Scientist: How does the starting antibody Fv sit on its target, the iron-sulfur cluster assembly protein HesB from Gammaproteobacteria?

Target: MSKHQTQLSLLQDDIRSRYDSLSKRLKQVAQYILDNSNSVAFDTVASIAQHADVPPSTLIRFANAFGFSGFNEMKQVFRQHLMEETVSYTERARLFRQKNADEGEPTRKSRVKF

Starting design: VH: QVQLQESGPGLVKPSETLSLTCTVSGFSVSDFHWHWVRQAPGKGLEWLGVIYYDRGTTYNTPFTSRLTISVDTSKNQFSLKLSSVTAADTAVYYCARSGFRALEHWGQGTLVTVSS VL: EIVLTQSPDFQSVTPKEKVTITCRASQSVEIALHWYQQKPDQSPKLLIKHAYTLVSGIPSRFSGSGSGTDFTLTINSLEAEDAATYYCQQSWSSTNTFGQGTKLEIK

Colleague: Every structure and binding outcome here is computed, not measured. With each chain numbered sequentially, heavy F100 in CDR-H3 rests against target Q7, L10, L11 and F68, while heavy R101 forms a salt bridge with target D14. CDR-H1 and CDR-H2 meet the target between R61 and S69, and the light chain lies along target Q5 to L10.

Scientist: Light Y52 in CDR-L2 hydrogen-bonds to the backbone of target Q5. Does the antibody bind better with light Y52D?

Colleague: No, predicted binding is worse, and no reliable pose emerges. The shorter aspartate may be unable to replace that bond. The start remains the running best.

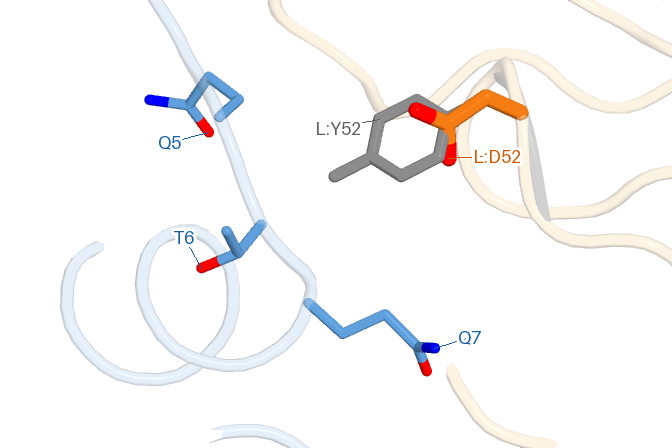
Light Y52D is overlaid on the earlier pose, with the old side chain gray, the new one orange and target Q5, T6 and Q7 blue. Here and below, any dashes link polar atoms that lie close in one sampled model; a bond that most other predictions lack is treated as absent in the text.

Scientist: Heavy Y53 in CDR-H2 hydrogen-bonds to the target's R61 backbone and touches its N64 and A65. Your call on heavy Y53D: keep, cut, or indifferent?

Colleague: Cut; modelled binding worsens. The placement is uncertain, but a small charged group probably covers this helix less well than a ring.

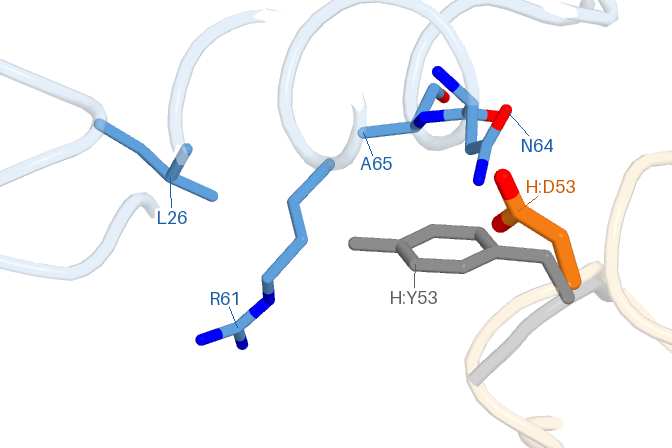
Heavy Y53D is overlaid on the earlier pose beside target R61, N64 and A65.

Scientist: Rank heavy Y53F, at that same tyrosine, against the running best. Which binds more strongly?

Colleague: The variant, by a large predicted margin, so it becomes the running best. The ring now lies against target R18, L22, A65 and F66. Heavy Y52 and D54 engage target R18, and heavy F32 gains a backbone hydrogen bond with target N64, though light Y52 loses its bond. Removing the hydroxyl seems to let the ring settle into a more hydrophobic spot, shifting the interface.

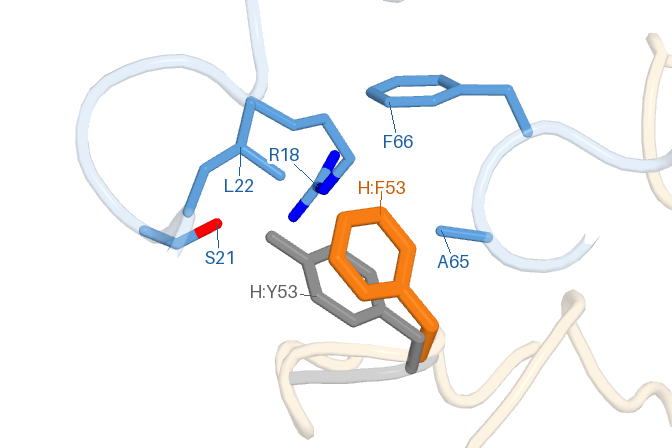
Heavy Y53F appears among target R18, L22, A65 and F66, with the old binder laid onto the new pose.

Scientist: Light A32 in CDR-L1 only grazes target L10. Is light A32I enhancing, neutral, or detrimental for affinity?

Colleague: Neutral in the predictions, so alanine stays. Isoleucine leans on target L10, and light I31 and Y52 reach target K3, but light T53 loses its hydrogen bond to target Q7. The changes may cancel.

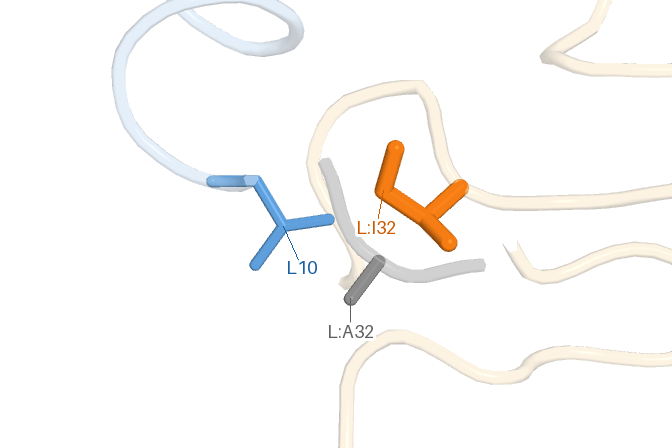
Light A32I is shown beside target L10.

Scientist: Heavy G99 in CDR-H3 brushes target F66 and G67. Is binding better with heavy G99R?

Colleague: No, it is predicted to be far worse, with no dependable pose. Arginine may crowd the target loop or restrict a backbone shape that glycine allows.

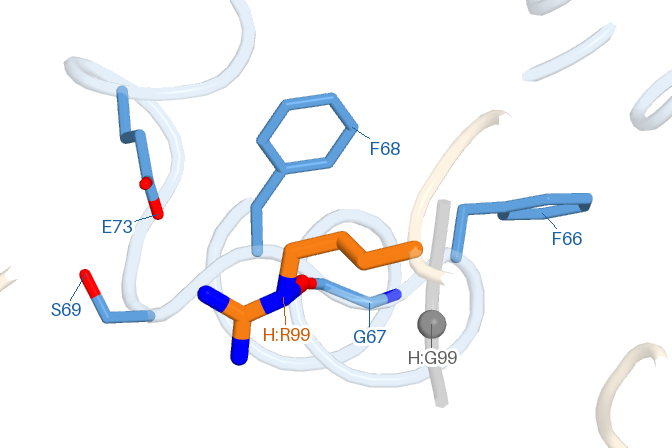
Heavy G99R is shown near target F66, G67 and E73.

Scientist: Light I31 in CDR-L1 contacts target Q5, T6, Q7 and L10. Keep light I31H, cut it, or indifferent?

Colleague: Cut; computed binding falls sharply. Histidine finds no lasting contact, and CDR-H1's backbone bonding shifts from target N64 to A65. A polar ring probably fits this helix face less well than a branched hydrocarbon.

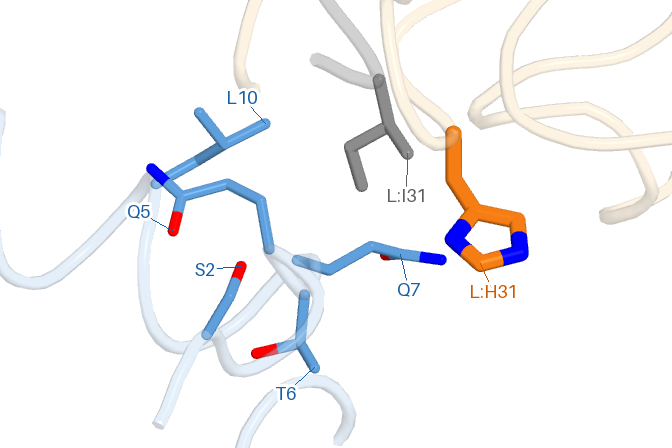
Light I31H is drawn with target Q5, T6, Q7 and L10.

Scientist: Heavy D54 in CDR-H2 makes a salt bridge with target R18 and a hydrogen bond to target S21. How does heavy D54E rank against the running best?

Colleague: The running best is expected to bind far more strongly. The variant cannot be placed with confidence. Since glutamate keeps the charge, its extra length is the likely problem.

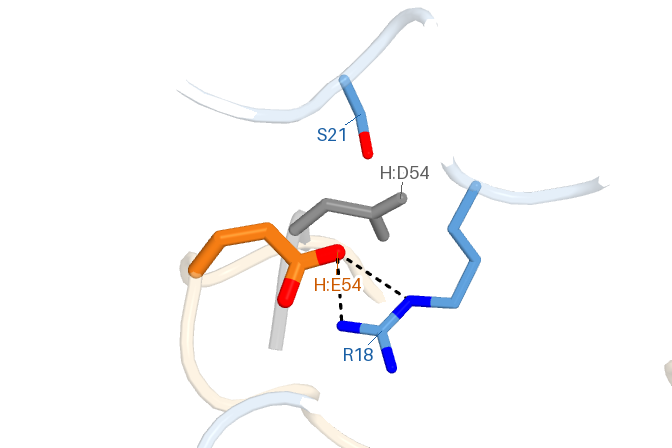
Heavy D54E is shown beside target R18 and S21.

Scientist: Light Y52 skims target Q7 and E84, light T53 hydrogen-bonds to target Q7, and light W92 in CDR-L3 touches target L10. How do you classify light Y52D, T53E and W92Y together?

Colleague: Enhancing for predicted affinity, and all three carry forward. Both acids form salt bridges with target K3, light E53 retains the bond to target Q7, and light Y92 still meets target L10. Charge pairing plausibly helps, but no single edit can take credit. Light Y52D is unfavorable alone in the starting design, so context seems to matter.

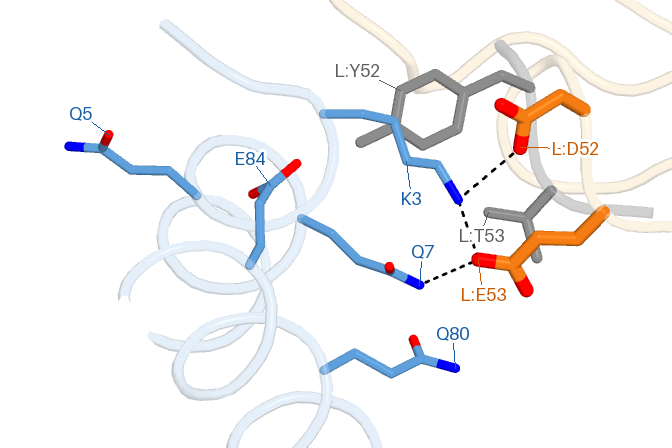
Light T53E and Y52D are drawn with target K3, Q7 and E84.

Scientist: Heavy D54 still holds target R18 and S21. Does heavy D54Y improve binding?

Colleague: No, modelled binding is far worse, and the pose is unresolved. Tyrosine removes the charge and may be too bulky here.

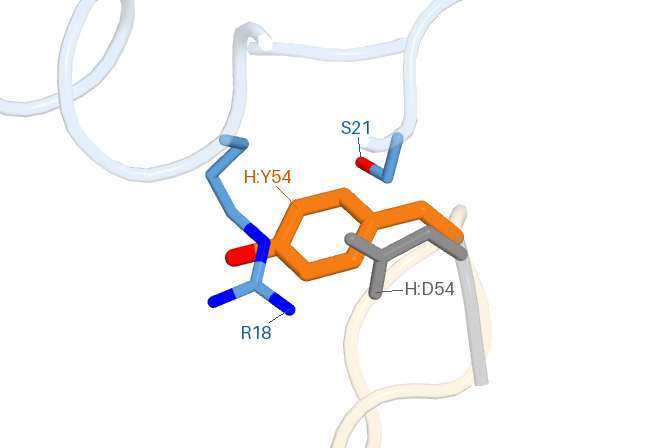
Heavy D54Y is overlaid on the earlier pose beside target R18 and S21.

Scientist: Heavy F32 contacts target N64, G67 and F68, heavy Y52 leans on target R18, and heavy R101 meets target L10 and D14. Your call on heavy F32Y, Y52R and R101N together?

Colleague: Cut; predicted binding drops steeply, leaving no trustworthy pose. Losing the salt bridge to target D14 could contribute, but this variant cannot separate the edits.

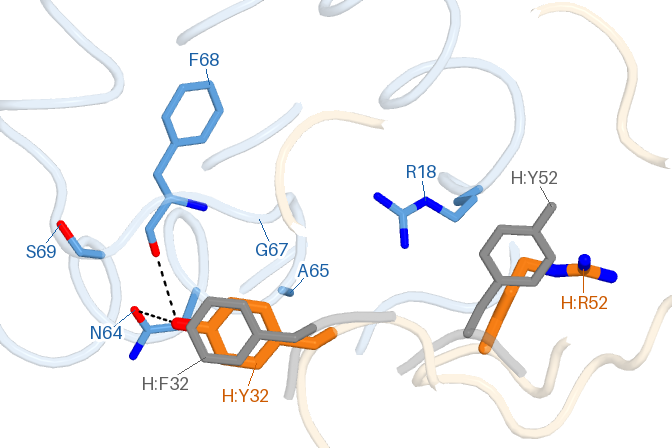
Heavy F32Y and Y52R are drawn with target R18, N64, G67 and F68.

Scientist: Then rank heavy Y52R alone, replacing the CDR-H2 ring against target R18.

Colleague: The running best is far stronger in the predictions. Arginine still touches target R18, bringing positive charges together. Repulsion probably outweighs a new backbone bond between heavy F100 and target G67, and could suffice to explain the preceding result.

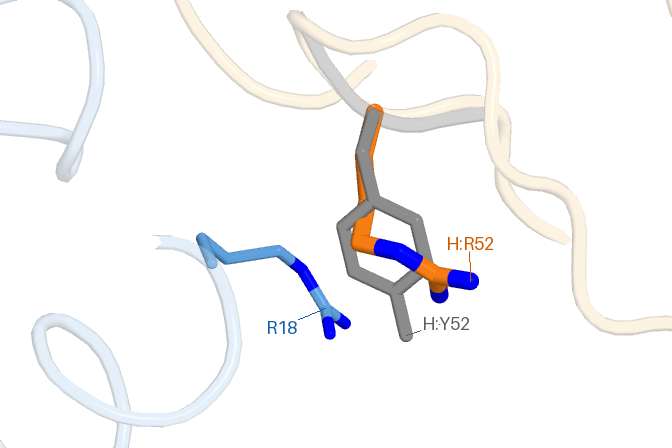
Heavy Y52R is shown beside target R18.

Scientist: Heavy Y52 touches target R18, heavy G99 grazes target F66 and G67, and light H50 in CDR-L2 hydrogen-bonds to target Q7. Classify heavy Y52W and G99T combined with light H50E.

Colleague: Strongly detrimental to computed affinity. Without a reliable pose, the contacts cannot say which edit is responsible.

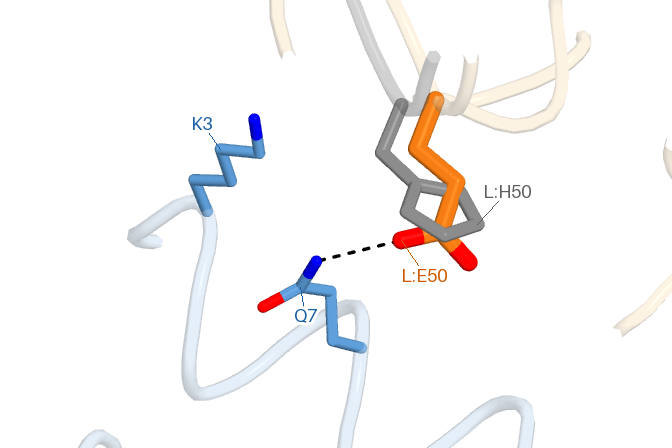
Light H50E is drawn with target K3 and Q7.

Scientist: Does heavy G99T alone, at that lightly contacting glycine, give better binding?

Colleague: No, predicted binding is worse, though less so than with the combination. Threonine makes only glancing contact with target G67 and E73. As with arginine, the loop may miss glycine's small size or flexibility.

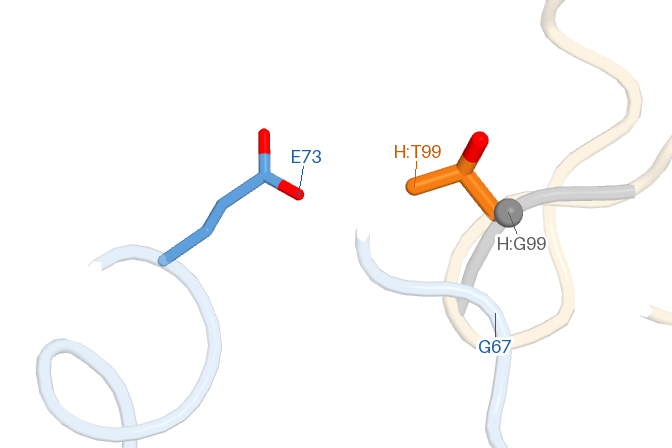
Heavy G99T is shown near target G67 and E73.

Scientist: Back to heavy D54, the partner of target R18 and S21. Keep or cut heavy D54Q?

Colleague: Cut; expected binding is much weaker, with no settled pose. Glutamine can hydrogen-bond but is longer and neutral. Together, the replacements suggest a need for a short acid.

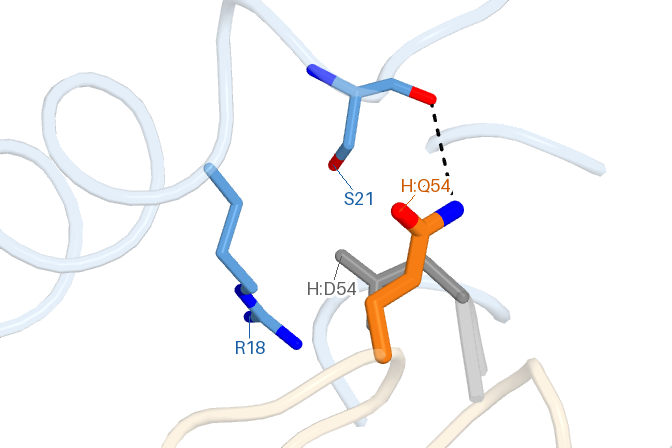
Heavy D54Q is shown beside target R18 and S21.

Scientist: Heavy H33 in CDR-H1 scarcely reaches target A65. Which binds more strongly, heavy H33N or the running best?

Colleague: The variant is predicted to be stronger, and the edit stays. Asparagine hydrogen-bonds to the backbone of target A65. New backbone bonds join heavy D31 to target A65 and heavy F100 to target G67, while heavy F32 loses its bond to target N64. The compact amide may let the backbones align better.

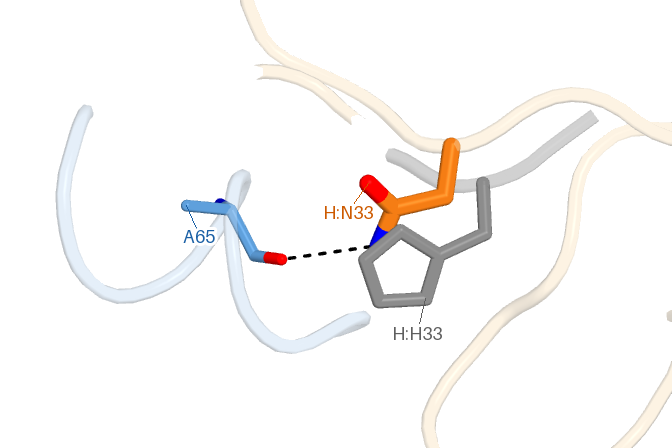
Heavy H33N is shown beside target A65.

Scientist: Which design is best overall?

Colleague: This one, carrying heavy H33N and Y53F with light Y52D, T53E and W92Y. Its predicted binding is far better than the start's, and its interface is modelled with confidence.

Final design: VH: QVQLQESGPGLVKPSETLSLTCTVSGFSVSDFNWHWVRQAPGKGLEWLGVIYFDRGTTYNTPFTSRLTISVDTSKNQFSLKLSSVTAADTAVYYCARSGFRALEHWGQGTLVTVSS VL: EIVLTQSPDFQSVTPKEKVTITCRASQSVEIALHWYQQKPDQSPKLLIKHADELVSGIPSRFSGSGSGTDFTLTINSLEAEDAATYYCQQSYSSTNTFGQGTKLEIK

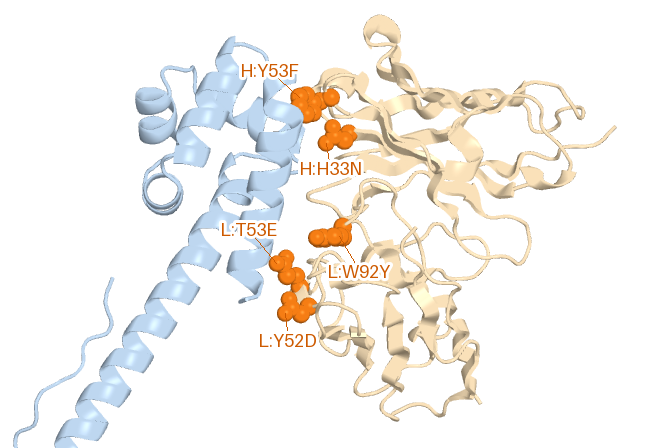
The final complex shows the target in pale blue and the binder in pale orange, with side chains that differ from the start as orange spheres.

Scientist: So what does this target want from a binder?

Colleague: The predictions favor hydrophobic contact in two places: heavy F53 against target L22, A65 and F66, and heavy F100 with light I31 and Y92 around target L10. They favor complementary charges nearby: a short acid at heavy 54 for target R18, heavy R101 for target D14, and acids at light 52 and 53 for target K3. A small amide suits heavy 33. The case for heavy F100 rests on contacts alone, and that for heavy R101, light Y92 and the light acids on contacts and grouped edits.

They disfavor a positive charge at heavy 52, aspartate at heavy 53, longer side chains at heavy 54, histidine at light 31, and giving up glycine at heavy 99.